Nanobody recognition of the U-box domain of Arabidopsis U-box protein 54

The target was the U-box domain of U-box domain-containing protein 54 from Arabidopsis thaliana.

Target sequence: PRLEDFKCPISMEIMRDPHVAADGFTYEAEEFRKWLRSGGRTSPKTNKPLENHNLVPNHTLRIIIKDWLEKNPNY

Starting nanobody (VHH): EVQLVESGGGLVQPGRSLTLSCAASGSSFSNALTGWYRQAPGKQRELVAAINSTQTLYADSVKGRFTISRDNAKNSIYLQMNSLRPEDTALYYCARTDFGDGFYAYWGQGTQVTVSS

Co-folded model of the target and the binder:
């Protein structure tokens, strides 16, 4: 996986708590919650309407990111 | 190729204002999520403000003091920074996400803002 795949589309930083949104993309959970609180009804990535506002933890990606950070301590 | 060029940084006293500009070439901002990010020495880069076609998003530390805006005709975004504080001292970057090609970000070289007596 590329380093870009670890980054939140909103914050553009490595995610610590990756969650999948209704658009099928993964975000830093708190950044997506801020997006919703500011009135967001559309995907940050596609600008298409979101079918719901649920967030589901992406446990696999969280593990992959954690392992990568342990192997790259100077990052 | 997309290129982003920031300008408008400088040295200012606390309480003053600055306007940062970011001009894009190569493609338009369109629906892309575009924003301002900053990095102070020894700190992690952080989101300051973001904008797309329908909404804006601000970091809590700047809400009420900073305003992001977009001018599609000039292919530019702006950051109006009012009531500047020493804690706002940082290198400010303009960035955008390119939606059509997956997860790519384009970054400018940054413009320095220093808030000091």
């Amino acid at each position: 996986p590329r380093l870009e795949d670890f980054k939140c589309p909103i914050s553009m930083e490595i995610m610590r708590d990756p969650h999948v949104a209704a658009d099928g993309f993964t975000y830093e959970a708190e950044e997506f919650r801020k997006w919703l609180r500011s009135g967001g009804r559309t995907s940050p990535k596609t600008n298409k309407p979101l079918e719901n506002h649920n967030l589901v933890p992406n446990h696999t990606l969280r593990i992959i990111i954690k392992d990568w950070l342990e192997k790259n301590p100077n990052y | 190729e997309v290129q982003l060029v920031e300008s408008g940084g400088g040295l200012v006293q606390p309480g003053r204002s600055l306007t940062l500009s970011c001009a894009a070439s190569g493609s338009s901002f369109s629906n892309a999520l575009t924003g301002w990010y900053r990095q102070a020495p020894g700190k992690q880069r952080e989101l300051v403000a973001a904008i797309n076609s329908t909404q804006t998003l601000y970091a809590d530390s700047v809400k009420g003091r900073f305003t992001i805006s977009r001018d599609n005709a000039k292919n530019s975004i702006y950051l109006q920074m009012n009531s500047l504080r020493p804690e706002d001292t940082a290198l400010y970057y303009c960035a955008r996400t390119d939606f059509g090609d997956g997860f790519y970000a384009y970054w400018g070289q940054g413009t320095q803002v220093t808030v000091s007596s």

The site consisted largely of loops beside a helix. Target Pro9, Ile10, Met12, Trp35 and Pro44 offered nonpolar surface, bordered by polar residues such as Glu4, Glu13, Lys45 and Asn47. The starting binder met it with all three CDRs and part of its framework.

All structures were generated by a model, and the effects on binding were predicted from those interfaces, with nothing measured. Each candidate was made from the best design so far, called the reference, and compared with it. Substitutions are always in the binder, and numbering is sequential along each chain rather than by an antibody scheme.

1. Asn52→Tyr + Arg96→Asn changed a CDR2 residue resting on target Trp35 and a CDR3 residue that grazed target Met12. Predicted affinity fell sharply. The binder could no longer be placed reliably, so neither substitution could be singled out.

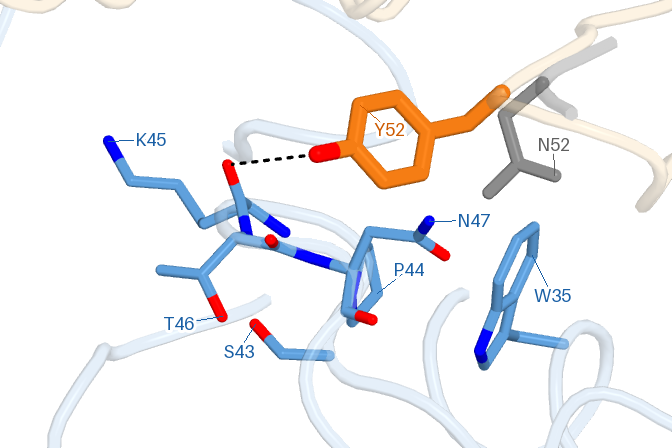
Asn52→Tyr near target Trp35, Pro44 and Asn47, with the old side chain gray, the new one orange and target residues blue. Each close-up shows one of several predicted models, with close polar atoms joined by dashes; the text follows the consensus of the predictions, so the two can differ.

2. Gln55→Met + Phe103→Met replaced a CDR2 glutamine hydrogen-bonded to the backbone of target Trp35 and Gly40, and a CDR3 ring lying against target Glu4 and Pro9. Predicted affinity was essentially unchanged, and the reference stayed. Met55 touched target Trp35, Ser38 and Gly40 without hydrogen bonds, Met103 met target Pro9 and Met12, and binder Asn52 lost its Trp35 contact. The new packing may have offset the losses.

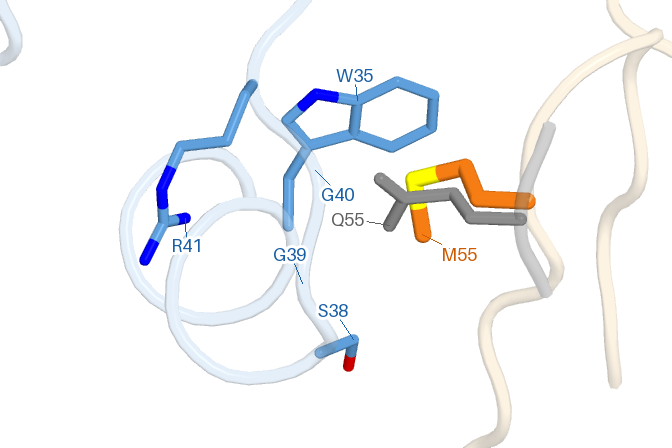
Gln55→Met beside target Trp35, Ser38 and Gly40.

3. Asn52→Leu altered only the CDR2 residue that rested on target Trp35. Predicted affinity rose, and this candidate became the reference. Leu52 kept that contact and also reached target Pro44 and Asn47. Leucine resembles asparagine in shape but is nonpolar, which probably suited the tryptophan and proline rings.

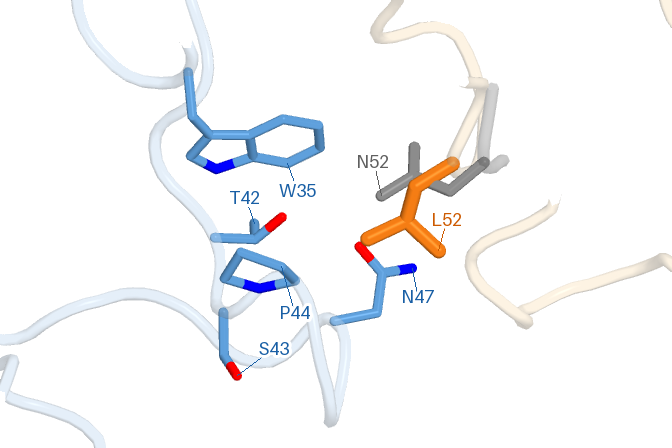
Asn52→Leu among target Trp35, Pro44 and Asn47.

4. Asp98→Glu lengthened an acidic CDR3 side chain that had no lasting contact with the target. The predicted effect was neutral, and the substitution was not kept. Glu98 also found no steady partner. Binder Arg45 gained a hydrogen bond to the backbone of target Met12 and packing against Glu13, without evident benefit.

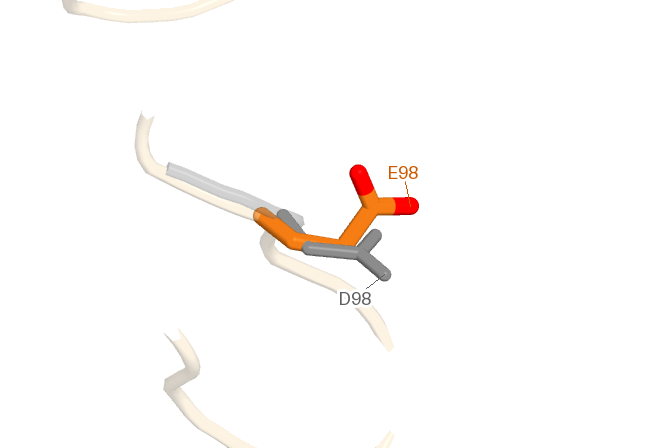
Asp98→Glu, with no target residue near enough to be drawn.

5. Leu33→Val shortened a CDR1 side chain that lay against target Ile10 and Trp35. The modelled interface deteriorated. Val33 touched target Pro44, and their backbones formed a hydrogen bond, but both earlier contacts were gone. Valine was probably too short to span this hydrophobic patch.

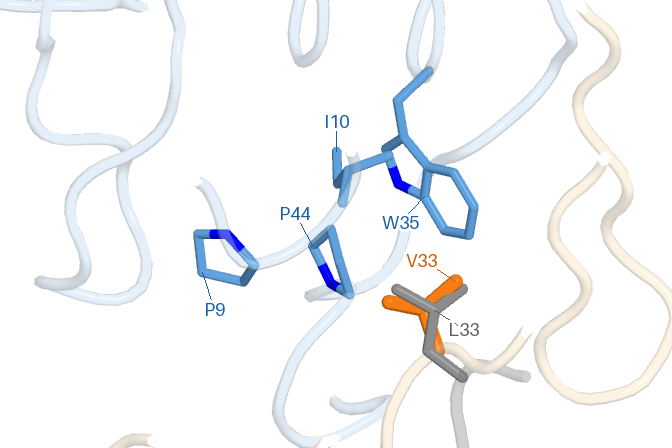
Leu33→Val with target Ile10, Trp35 and Pro44.

6. Phe103→Met, now alone, replaced a ring that in this reference only brushed target Arg2 and Glu4. Predicted affinity held level, and phenylalanine stayed. Met103 made only a glancing contact with Glu4, so one marginal interaction had apparently replaced another.

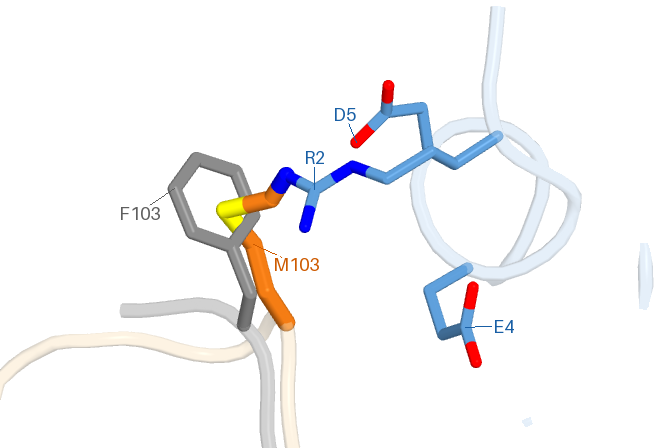
Phe103→Met near target Arg2, Glu4 and Asp5.

7. Leu57→Asp + Phe99→Trp changed a CDR2 residue seated on target Lys34 and Trp35 and a CDR3 residue seated on target Pro44 and Lys45. The predicted effect was strongly negative. The binder took a different pose, in which Asp57 formed a salt bridge with target Arg62, hydrogen-bonded to His59 and touched Ile63, while Trp99 met target Pro1, Thr60 and Ile64. Either the new charge or the larger ring could have disfavored the original site.

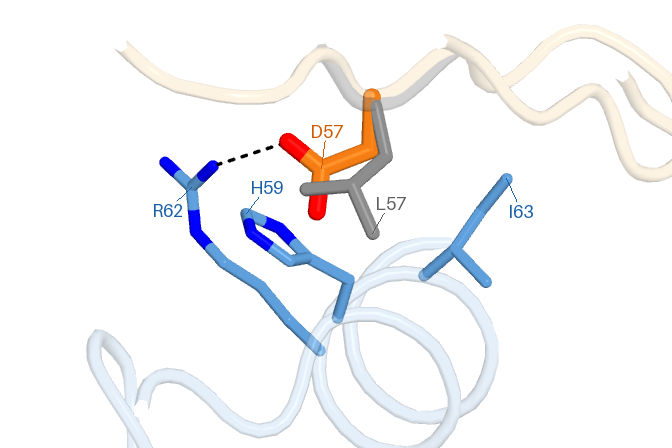
Leu57→Asp near target His59, Arg62 and Ile63, with the reference binder superimposed on the candidate's pose.

8. Leu33→Tyr + Leu52→Met exchanged two leucines that shared target Trp35, the first also touching Ile10 and the second Pro44 and Asn47. Predicted affinity decreased greatly. No dependable binding geometry emerged. Tyrosine may have crowded the patch, but its effect could not be separated from that of methionine.

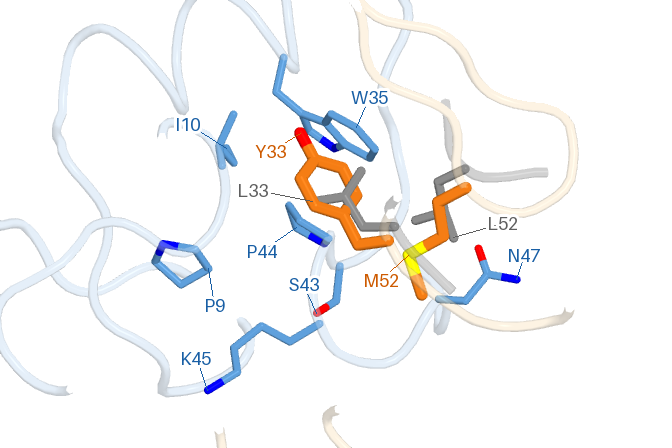
Leu33→Tyr + Leu52→Met around target Ile10, Trp35, Pro44 and Asn47.

9. Ser53→Thr + Gln55→Leu altered CDR2, where the serine skimmed target Asn47. The glutamine lay along target Trp35, Gly39 and Gly40 and hydrogen-bonded to the backbone of Ser38 and Gly40. The pair was computed to be highly unfavorable. Thr53 still skimmed Asn47, and Leu55 kept the packing without the hydrogen bonds. Because Met55 had also lacked such bonds in candidate 2, at no net cost, the contacts did not fully explain so large a loss.

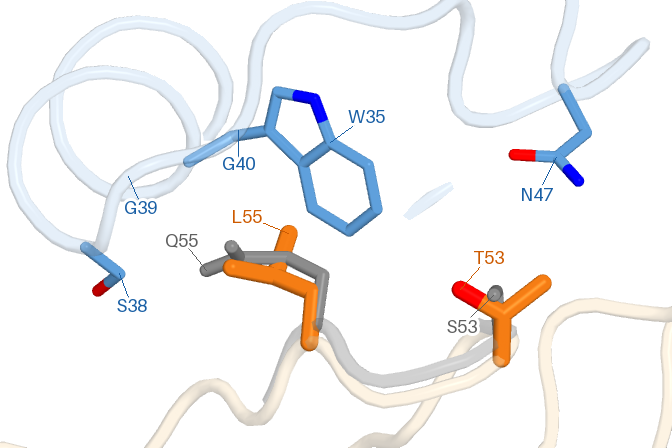
Ser53→Thr + Gln55→Leu beside target Trp35, Ser38, Gly40 and Asn47.

10. Leu33→Val + Thr97→Val changed the leucine on target Ile10 and Trp35 together with a CDR3 threonine on target Met12. The modelled interface deteriorated severely, and the binder's placement became uncertain. Val33 alone had been less damaging, which suggested that Val97 added to the harm.

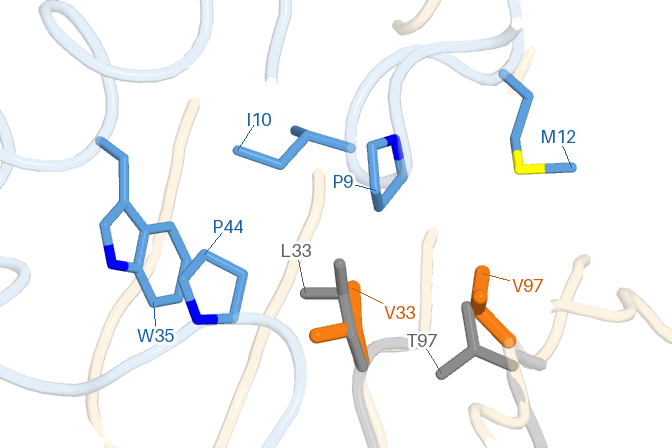
Leu33→Val + Thr97→Val with target Ile10, Met12 and Trp35.

11. Phe99→Pro + Tyr104→Ser removed two CDR3 aromatics, the first lying on target Pro44 and Lys45 and the second lacking a steady partner. Predicted affinity increased, and both substitutions entered the reference. Pro99 only grazed target Lys45 and Ser104 made no stable contact, but the backbone of binder Asp98 gained a hydrogen bond to Lys45. Proline may have held the loop in a suitable shape, although neither substitution was tested alone.

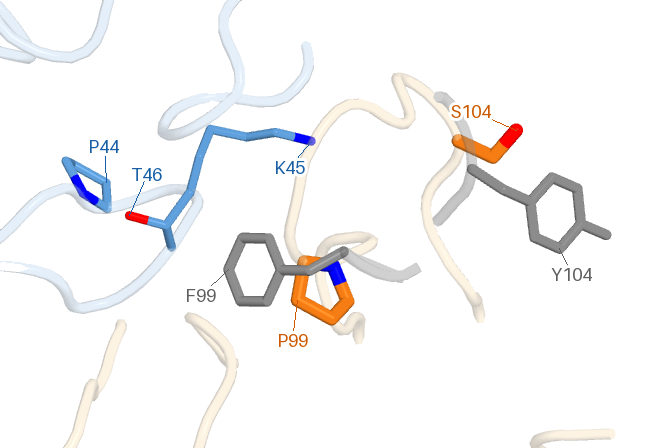
Phe99→Pro + Tyr104→Ser near target Pro44, Lys45 and Thr46.

12. Leu52→Tyr + Gly100→Asp + Phe103→Leu replaced the leucine on target Trp35, Pro44 and Asn47, a glycine that brushed target Phe25 and Lys45, and a ring that brushed target Arg2, Glu4 and Asp5. Predicted affinity fell steeply. Tyr52 touched target Pro44, Thr46 and Asn47 but left Trp35. Asp100 had no steady partner, Leu103 stayed peripheral, and binder Asp98 lost its bond to target Lys45. Weaker engagement of Trp35 and Lys45 was a plausible cause.

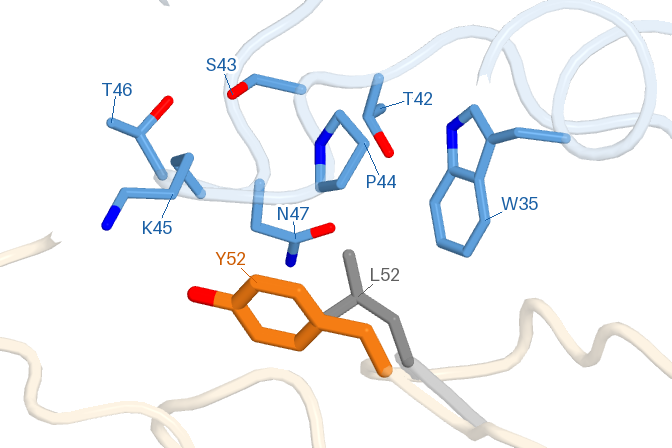
Leu52→Tyr among target Trp35, Pro44, Thr46 and Asn47.

13. Ala32→Val + Gly102→Thr + Phe103→Tyr changed a CDR1 residue without lasting contacts, a glycine whose backbone bonded to target Lys45, and the ring loosely touching target Arg2, Glu4 and Asp5. The predicted effect was positive, and all three were carried forward. Tyr103 settled against target Asp5, Pro9 and Phe25 and hydrogen-bonded to the backbone of Thr26. Thr102 kept the backbone bond, and Val32 remained without a partner. Binder Asn31 and Ser104 gained hydrogen bonds to target Asn47 and Glu4, respectively. The tyrosine hydroxyl may have anchored its ring, but the credit could not be divided among the three.

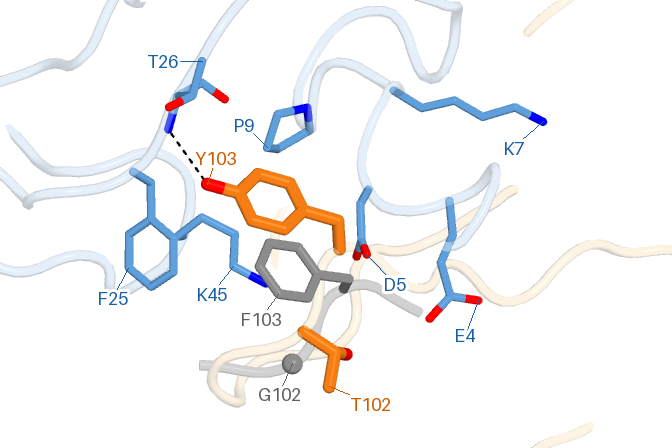
Gly102→Thr + Phe103→Tyr with target Asp5, Pro9, Phe25, Thr26 and Lys45.

14. Asn31→Gly removed the CDR1 side chain that hydrogen-bonded to target Asn47. Predicted affinity scarcely moved, and the reference was retained. Gly31 kept only a faint contact with Asn47. The bond probably contributed little, as is common where water can compete for the partners.

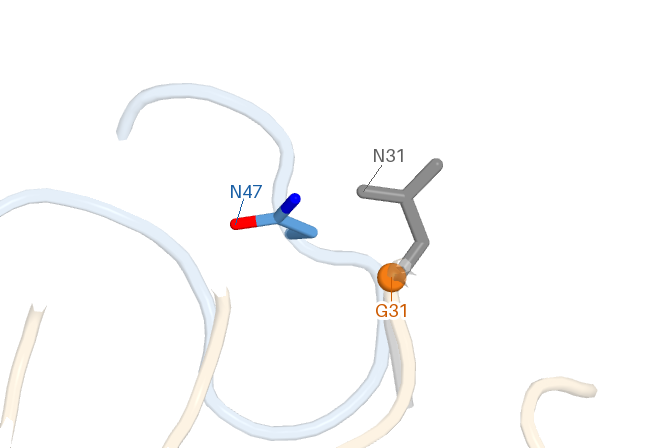
Asn31→Gly beside target Asn47.

15. Leu52→Arg + Asp101→Leu changed the leucine on target Trp35, Pro44 and Asn47 and a CDR3 aspartate at the edge of target Phe25. This combination was computed to be unfavorable. Arg52 still touched Trp35 and Asn47 and hydrogen-bonded to the backbone of target Pro44 and Thr46, while Leu101 rested on Phe25. Binder Asn31 lost its bond to Asn47. The cost of partly burying a charge may have outweighed the added contacts.

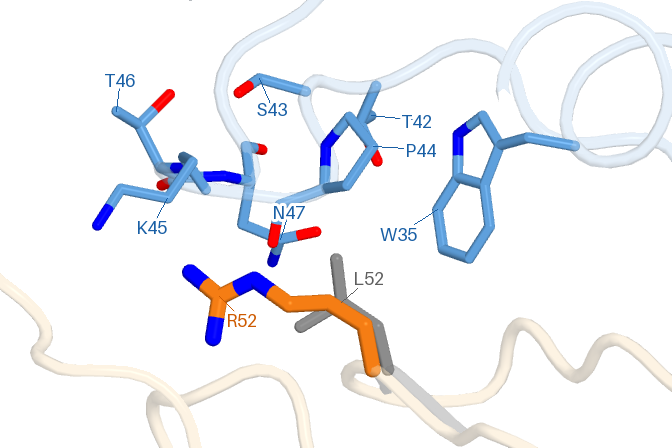
Leu52→Arg among target Trp35, Pro44, Thr46 and Asn47.

16. Leu57→Gln + Asp98→Tyr + Tyr103→His replaced the leucine on target Lys34 and Trp35, the aspartate whose backbone bonded to target Lys45, and the tyrosine engaging target Asp5, Pro9, Phe25 and Thr26. Predicted affinity decreased. Gln57 kept the packing and added hydrogen bonds to target Glu31 and the Trp35 backbone, whereas Tyr98 only grazed Lys45. His103 lay against target Glu4, Asp5 and Pro9 and bonded to the Lys7 backbone, leaving Phe25 and Thr26. Binder Ser104 lost its bond to Glu4. The CDR3 losses may have exceeded any gain in CDR2.

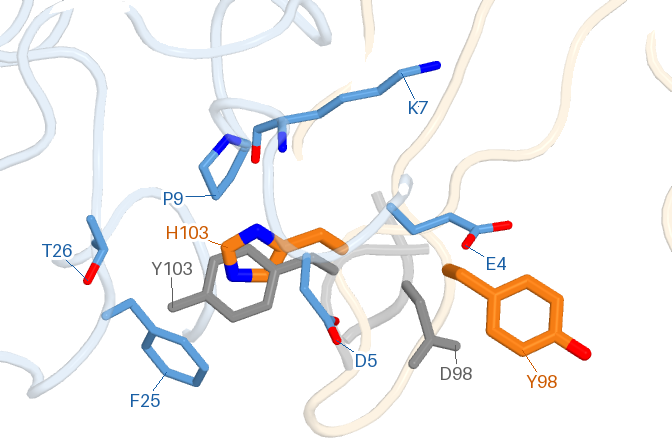
Asp98→Tyr + Tyr103→His with target Glu4, Lys7, Pro9, Phe25 and Thr26.

The best design was candidate 13, which differed from the start by Ala32→Val + Asn52→Leu + Phe99→Pro + Gly102→Thr + Phe103→Tyr + Tyr104→Ser. Its predicted affinity was far above that of the starting nanobody, and its interface was modelled with confidence.

Final sequence: EVQLVESGGGLVQPGRSLTLSCAASGSSFSNVLTGWYRQAPGKQRELVAAILSTQTLYADSVKGRFTISRDNAKNSIYLQMNSLRPEDTALYYCARTDPGDTYSAYWGQGTQVTVSS

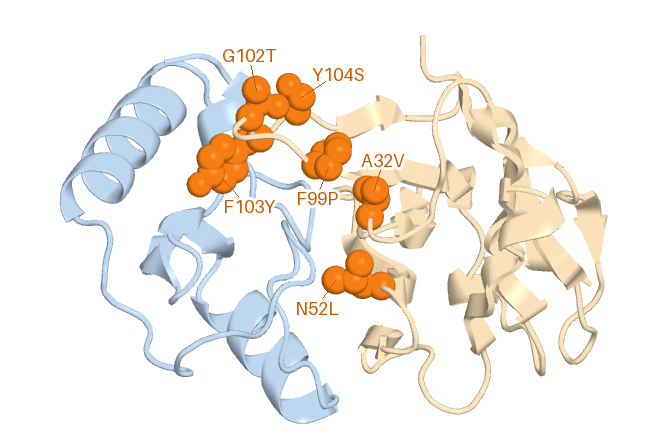
The final complex, with the target pale blue, the binder pale orange and side chains that differ from the start as orange spheres.

The predictions favored medium-sized nonpolar side chains around target Trp35, supplied by binder Leu33, Leu52 and Leu57, with Gln55 bonding to the adjacent target backbone. Single substitutions supported leucine at positions 33 and 52, while the other preferences rested on combinations. Binder Tyr37, Ala105 and Trp107 covered target Met12, and binder Arg45 paired with target Glu13, although none of these was varied.

In CDR3, the predictions favored a loop with Pro99 that offered backbone groups at positions 98, 100 and 102 to target Lys45. They also favored a tyrosine at 103 reaching target Pro9, Phe25 and Thr26, and a small polar residue at 104 beside target Glu4. They disfavored shortening binder Leu33, as well as combinations containing tyrosine at 33 or 52, arginine at 52, a polar residue at 57, or Thr53 with Leu55. Additional hydrogen bonds alone were no assurance of higher predicted affinity.